Student: What is the target?

Tutor: A fungal protein containing an inhibitor I9 domain, possibly represented by that domain alone. The site spans short helices, an exposed strand and nearby loops. Every structure here is computed, as is every judgment of whether binding rises, falls or holds, so none of this is measured.

Student: The target sequence is: MSNKVIVSFKKGTPAAVIDAAAKKIEAAGGKIGHRYNATILGFAAEIPDNHISVLATEPELDFIEADGPVSVAAQQALAKFS

The starting binder is an antibody Fv: VH: QVQLVQSGAEVKKPGSSVKVSCKASGGSSSNFLLSWVRQAPGQGLEWMGWILTVNNKPNYAQKFQGRVIITADESSNTAYMELNSLKSEDTAVYYCAKHAPLIDPRGRLRFEYALGIWGQGTMVTVSS VL: DIVLTQTPLSLPVSLGDQASISCRSSQSSSDSDGNDDLHWYLQKPGQSPKLLIYKVSNRFSGVPDRFSGSGSGTDFTLKISRVEAEDLGVYFCSQTTSRPIYTFGAGTKLELK

Tutor: H: and L: mark its heavy and light chains, each numbered sequentially rather than by an antibody scheme. Unprefixed residues are the target's. Each round is built on and compared with the template, the best design so far.

Student: Do H:N31F and L:S32I improve binding, or are they a liability?

Tutor: They're a predicted liability. Both make a polar side chain greasy, in CDR-H1 and CDR-L1 respectively. Neither this variant nor the starting design can be placed reliably on the target, so contacts offer no explanation.

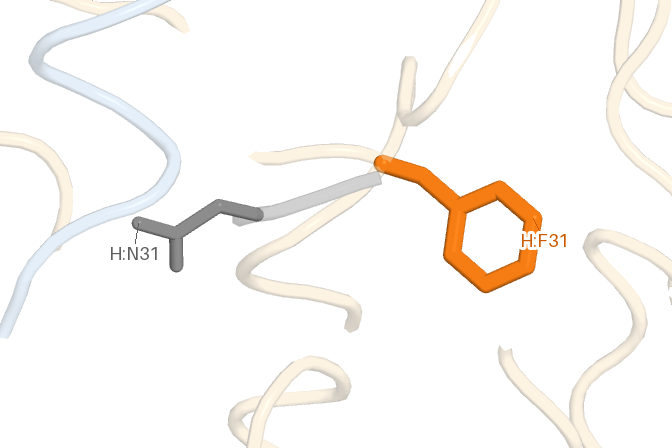
H:N31F, with the old binder overlaid on the new pose and no target residue near enough to draw; close-ups show old side chains gray, new ones orange and target residues blue. Here and below, any dashes link polar atoms that lie close in one sampled model; the discussion ignores those that don't recur across predictions.

Student: What do H:L109Q, H:F111W and L:S30E do to affinity?

Tutor: They lower it, in the prediction. CDR-H3 trades a leucine for an amide and gains a bigger ring, while CDR-L1 gains a negative charge. The binding geometry stays uncertain, so the cause does too.

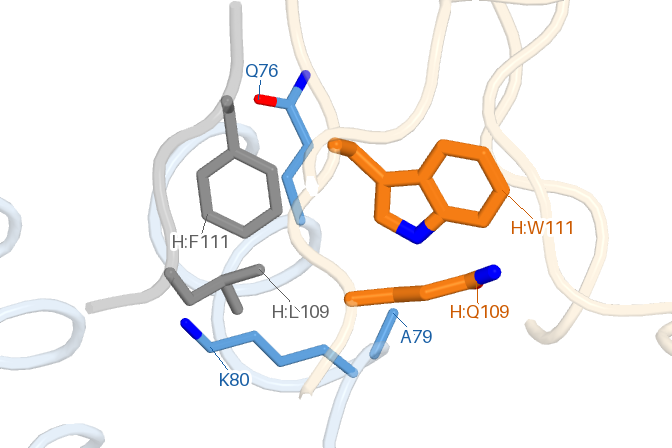
H:F111W and H:L109Q by Q76, A79 and K80, with the old binder overlaid on the new pose.

Student: Is L:T97I harmful or helpful?

Tutor: Helpful, the prediction suggests, and this becomes the template. A credible pose now emerges, although the CDR-L3 isoleucine makes no lasting contact with the target. Exchanging a hydroxyl for a nonpolar group may help shape the binder's loops, but that is an inference.

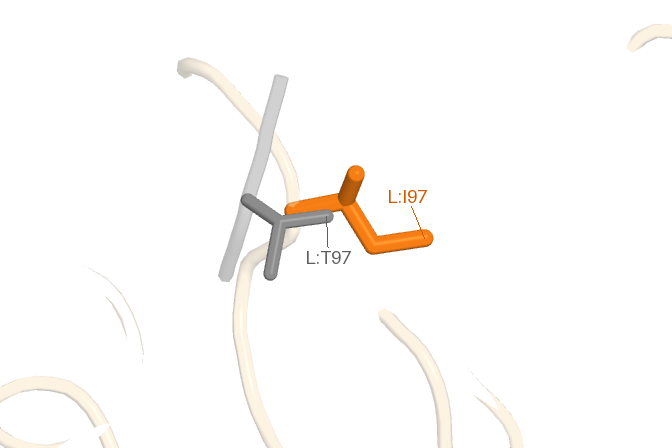
L:T97I, with the old binder overlaid on the new pose and no target residue within drawing range.

Student: Give a verdict on H:L109F, L:D33Q and L:R99S: tighter, looser or the same?

Tutor: Looser, as modelled. In the template, H:L109 hydrogen-bonds backbone to backbone with I64 and nestles against I64, L78 and F81. L:D33 sits near the like-charged E60, and L:R99 near K10 while bonding to the backbone of E58 and L61. Despite removing those repulsions, the variant has no dependable pose. Phenylalanine may fit the leucine's niche poorly, though it isn't tested alone.

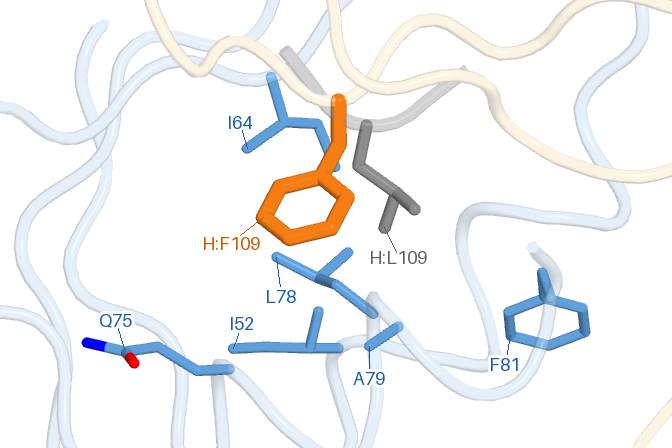
H:L109F among I52, I64, Q75, L78, A79 and F81.

Student: Would H:V54R, H:G107K and H:L109F give the target a stronger partner than the template?

Tutor: No, a weaker one is predicted, with no trustworthy pose. H:V54 only grazes N50, S53 and V54, and H:G107 grazes I64 and L78. Long, charged side chains may be awkward there, and H:L109 again gives way to a ring, so blame can't be assigned.

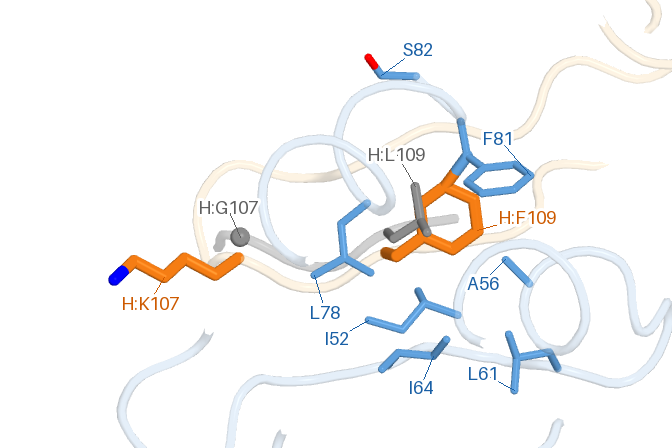
H:L109F and H:G107K with I52, A56, L61, I64, L78, F81 and S82.

Student: Do H:V54I and H:R106D improve binding, or are they a liability?

Tutor: They're a serious liability in the model, and the pose becomes uncertain. One slightly enlarges a marginal CDR-H2 contact. The other reverses a CDR-H3 charge that has no regular target partner. The contacts don't explain so large a drop.

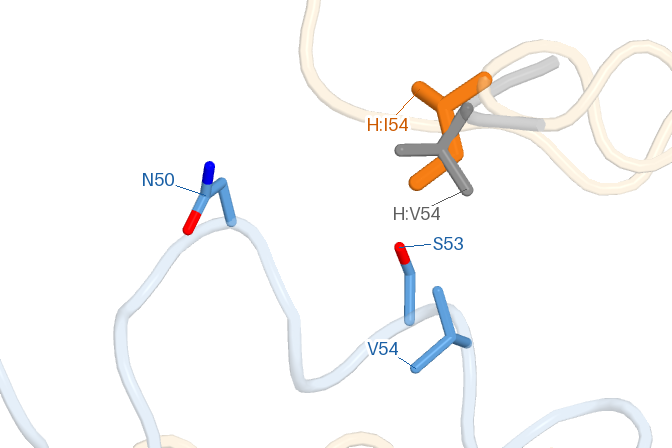
H:V54I beside N50, S53 and V54, with the variant overlaid on the earlier pose.

Student: What do H:P101S and H:G107L do to affinity?

Tutor: They lower predicted affinity and leave the docking unresolved. H:P101 rests against F81, which a polar serine may suit less well. Glycine also permits backbone turns that leucine resists, so either replacement could disturb CDR-H3.

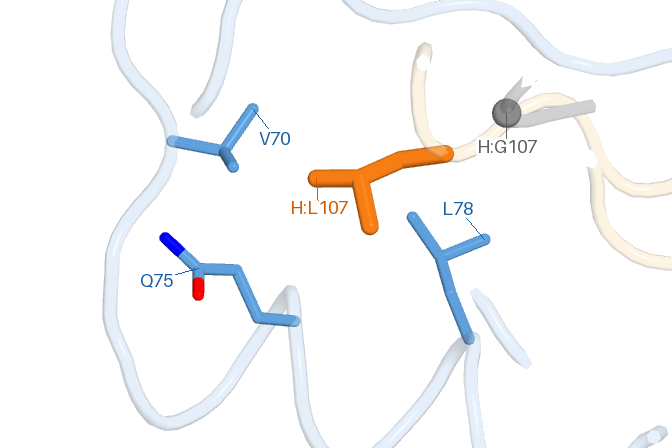
H:G107L near V70, Q75 and L78.

Student: Are L:D33N and L:R99P harmful or helpful?

Tutor: Predicted to be helpful, and both enter the template. The neutral L:N33 lies against K10, where the aspartate had an unfavorable neighbor in E60. L:P99 gives up the arginine's backbone bonds and has no steady contact, but avoids the repulsion from K10. Charge relief plausibly helps, though it wasn't enough with glutamine and serine here alongside H:L109F.

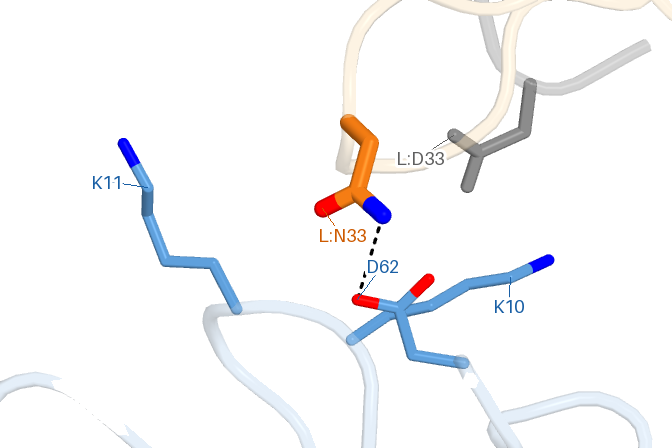
L:D33N with K10, K11 and D62, the old binder overlaid on the new pose.

Student: Tighter, looser or the same with H:N31W and H:W50H?

Tutor: Much looser, by prediction, with no reliable placement. H:N31 lies against F81 and H:W50 against T57. Tryptophan could crowd the first spot, while histidine offers less nonpolar surface at the second. Their effects can't be separated.

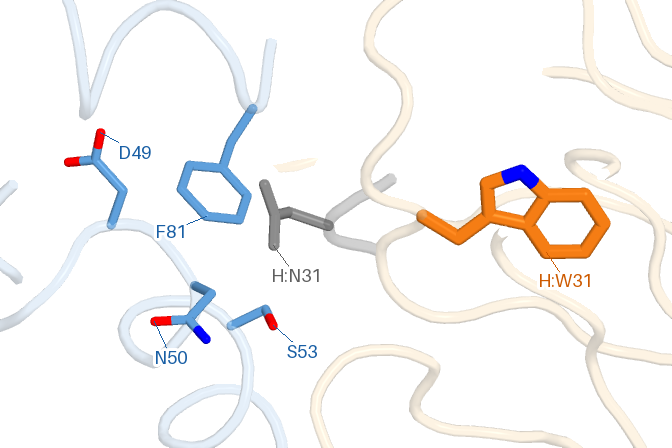
H:N31W near D49, N50, S53 and F81, with the variant overlaid on the earlier pose.

Student: Do H:S30N and H:P101A give the target a stronger partner?

Tutor: Yes, a far stronger one is predicted, and it becomes the template. H:N30 reaches F81, where serine had no regular contact, and H:A101 keeps the proline's contact with that ring. The backbone of H:N31 gains a hydrogen bond to S53. H:F111 moves from L55 toward I52 and S53, while H:Y113 loses its bond to the A56 backbone. The loops seem to seat better, but neither replacement earns sole credit.

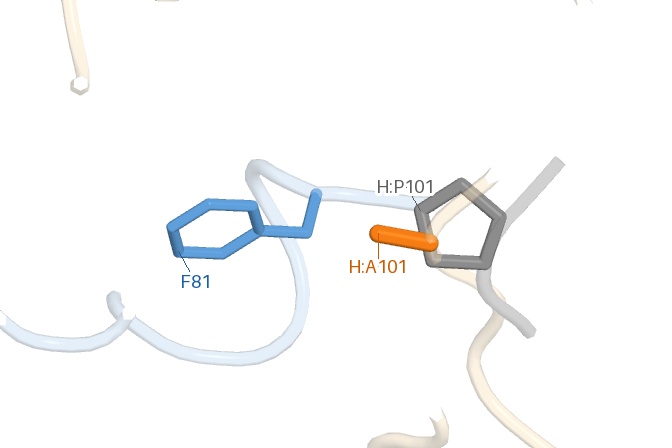
H:P101A next to F81.

Student: Does H:L33P improve binding, or is it a liability?

Tutor: It's a computed liability. Leucine leans on T57, whereas proline meets A56. H:F111 picks up L55 and F81, but H:N30 leaves F81, H:V54 leaves V54, and H:N31 loses its bond to the N50 backbone. Proline's constrained backbone probably displaces CDR-H1.

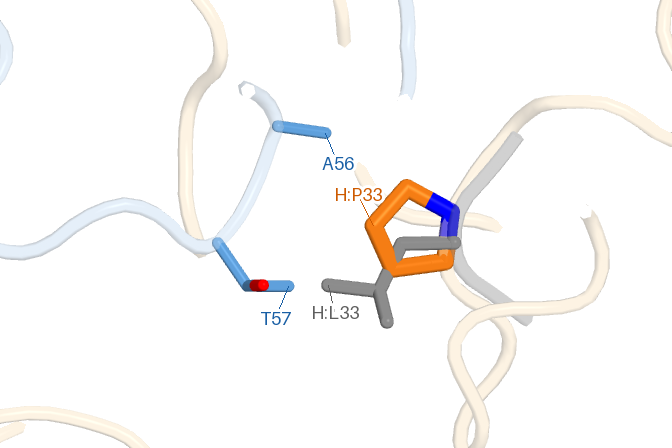
H:L33P with A56 and T57.

Student: What does H:F111T do to affinity?

Tutor: It lowers it sharply in the prediction. The phenylalanine sits among I52, S53, A56 and L61, and with threonine no convincing pose remains. This lone replacement suggests that a small polar side chain can't fill that largely hydrophobic pocket.

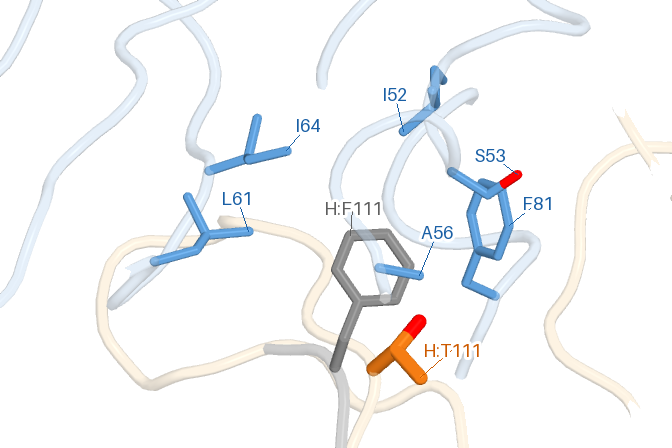
H:F111T amid I52, S53, A56, L61, I64 and F81, with the variant overlaid on the earlier pose.

Student: Are H:S28T, H:L109I and H:F111G harmful or helpful?

Tutor: Very harmful, the model suggests, and it can't settle on a pose. H:S28 only brushes K80, but H:L109 grips I64, L78 and F81, and isoleucine branches differently. Given the threonine result, emptying the H:F111 pocket could be enough by itself.

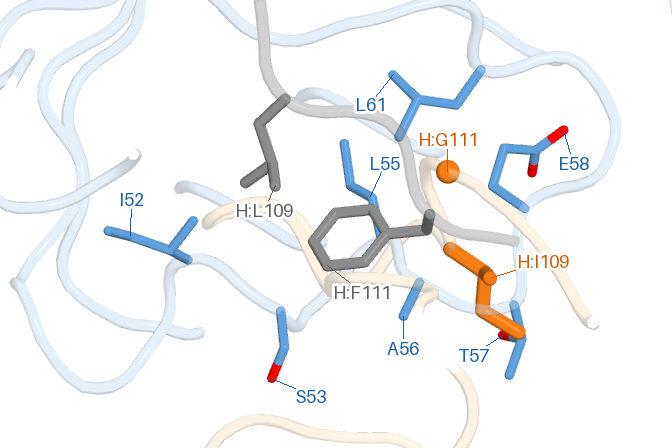
H:F111G and H:L109I with I52, S53, L55, A56, T57, E58 and L61, the variant overlaid on the earlier pose.

Student: Your verdict on L:S30V, L:N33D and L:I97T?

Tutor: Predicted to be much looser, with the placement in doubt. Of the template residues, only L:N33 has a steady target contact, K10. The variant restores the aspartate and threonine that earlier gains removed, which fits their replacements mattering, although the valine clouds the comparison.

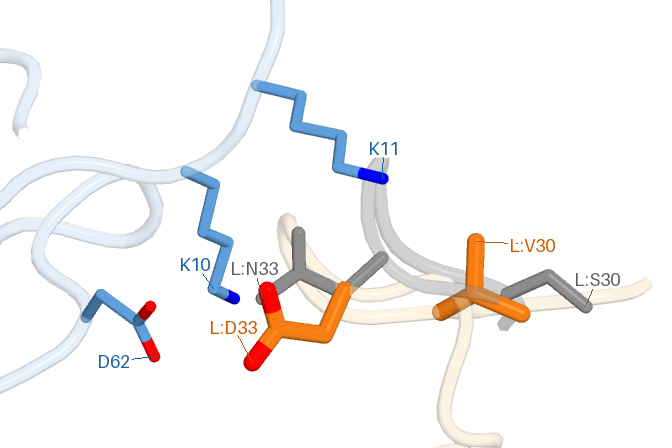
L:N33D and L:S30V with K10, K11 and D62, the variant overlaid on the earlier pose.

Student: Does H:L52N give the target a stronger partner?

Tutor: No, a far weaker one, as computed. Leucine presses against V54, whereas asparagine hydrogen-bonds to the backbone of A56 and T57, and the binder shifts. H:F32 gains A56, E58 and P59, but H:N31 loses its bonds to N50 and S53, and H:L33 leaves T57. New hydrogen bonds apparently can't repay the loss of a nonpolar contact that positions the binder.

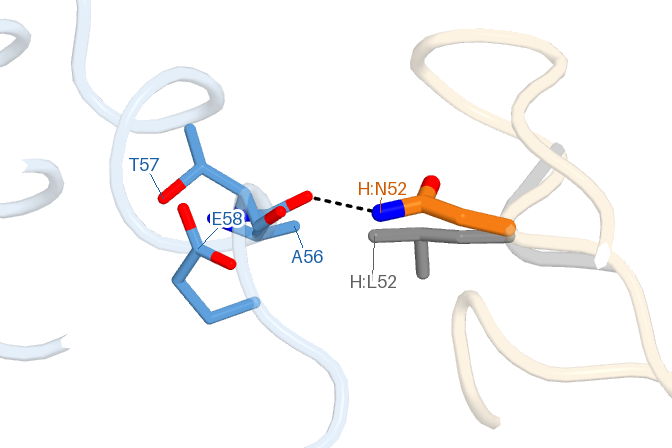
H:L52N with A56, T57 and E58, the old binder overlaid on the new pose.

Student: Does H:F111W alone improve binding, or is it a liability?

Tutor: It's a major predicted liability. Of phenylalanine's partners, I52, S53, A56 and L61, tryptophan keeps only A56. The pose shifts, bringing H:S29 to K80 but parting H:N30 from F81, H:N31 from S53 and H:V54 from H51. With smaller residues also faring badly, the pocket seems sized for phenylalanine.

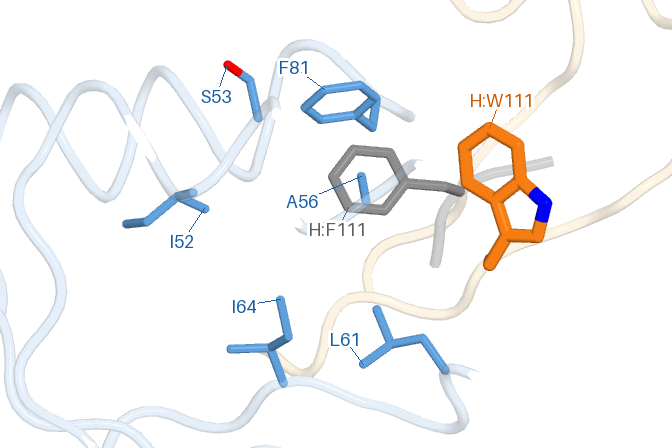
H:F111W among I52, S53, A56, L61, I64 and F81.

Student: What do H:K57E, H:L102T and L:S30Q do to affinity?

Tutor: They raise predicted affinity, and all join the template. H:57 and L:30 make no lasting target contact before or after. H:T102 just reaches S82, where leucine had no regular partner, and H:L52 adds a contact with T57. These small changes don't clearly explain the gain.

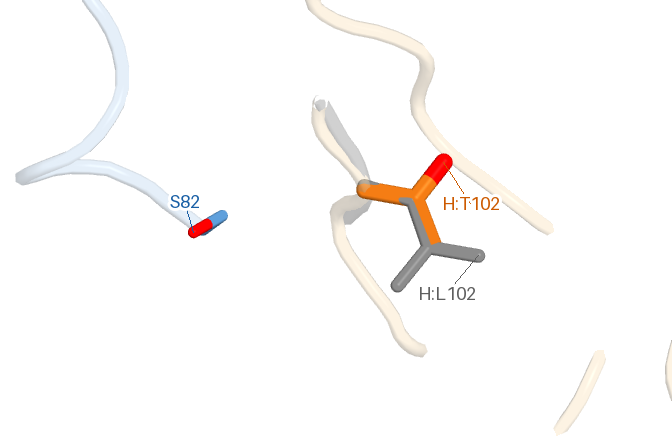
H:L102T beside S82.

Student: Is H:S28Y harmful or helpful?

Tutor: Neither, the prediction suggests, so the template stays. Serine now lies against K80 and hydrogen-bonds to its backbone. Tyrosine keeps the contact without the bond, its larger surface perhaps compensating.

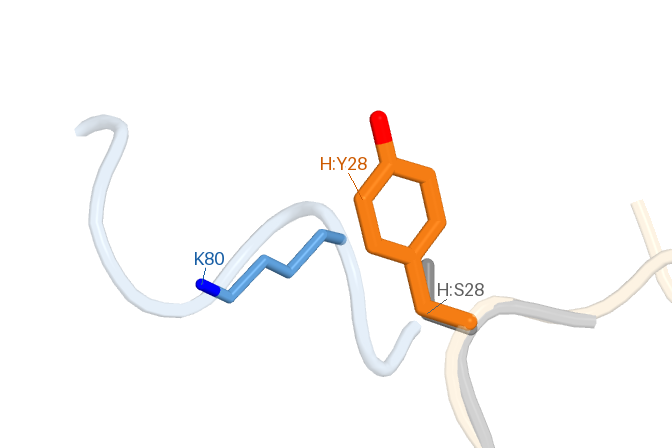
H:S28Y beside K80.

Student: Which design is best overall?

Tutor: The one carrying H:S30N, H:K57E, H:P101A, H:L102T, L:S30Q, L:D33N, L:T97I and L:R99P. It is predicted to bind far better than the start, through a confidently modelled interface.

Its sequence is: VH: QVQLVQSGAEVKKPGSSVKVSCKASGGSSNNFLLSWVRQAPGQGLEWMGWILTVNNEPNYAQKFQGRVIITADESSNTAYMELNSLKSEDTAVYYCAKHAATIDPRGRLRFEYALGIWGQGTMVTVSS VL: DIVLTQTPLSLPVSLGDQASISCRSSQSSQDSNGNDDLHWYLQKPGQSPKLLIYKVSNRFSGVPDRFSGSGSGTDFTLKISRVEAEDLGVYFCSQTISPPIYTFGAGTKLELK

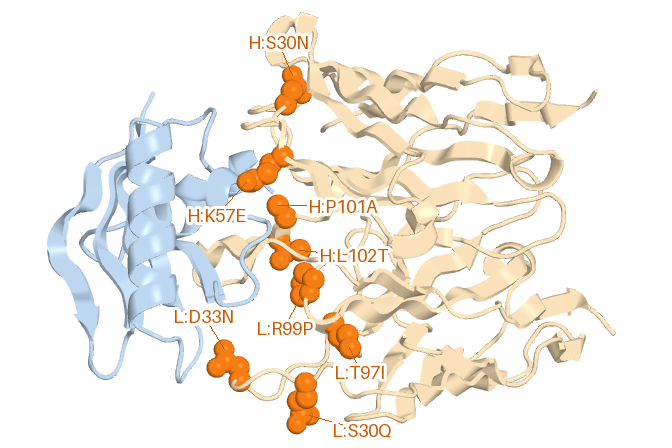
The final complex, with the target pale blue, the binder pale orange and side chains that differ from the start as orange spheres.

Student: So what does this target want from a binder?

Tutor: The predictions favor a closely fitted hydrophobic center from CDR-H3. Phenylalanine at H:111 finally sits against S53, A56, L61 and I64. Leucine at H:109 pairs with the backbone of I64 and touches L78 and F81, though it is only ever replaced in combination. Nonpolar H:L52 covers V54 and T57, with H:L33 and H:W50 also on T57.

Around that center, the model favors complementary polar groups. H:N31 bonds to N50 and S53, and neutral L:N33 to K11 and D62. Salt bridges join H:R108 to E65, H:R110 to D62 and L:D31 to K10, although no round tests them. Isoleucine at L:97 seems to help indirectly, while H:28 tolerates serine or tyrosine.

The predictions argue against shrinking or enlarging H:F111, putting asparagine at H:52 or proline at H:33, and, more tentatively, leaving like charges facing K10 or E60.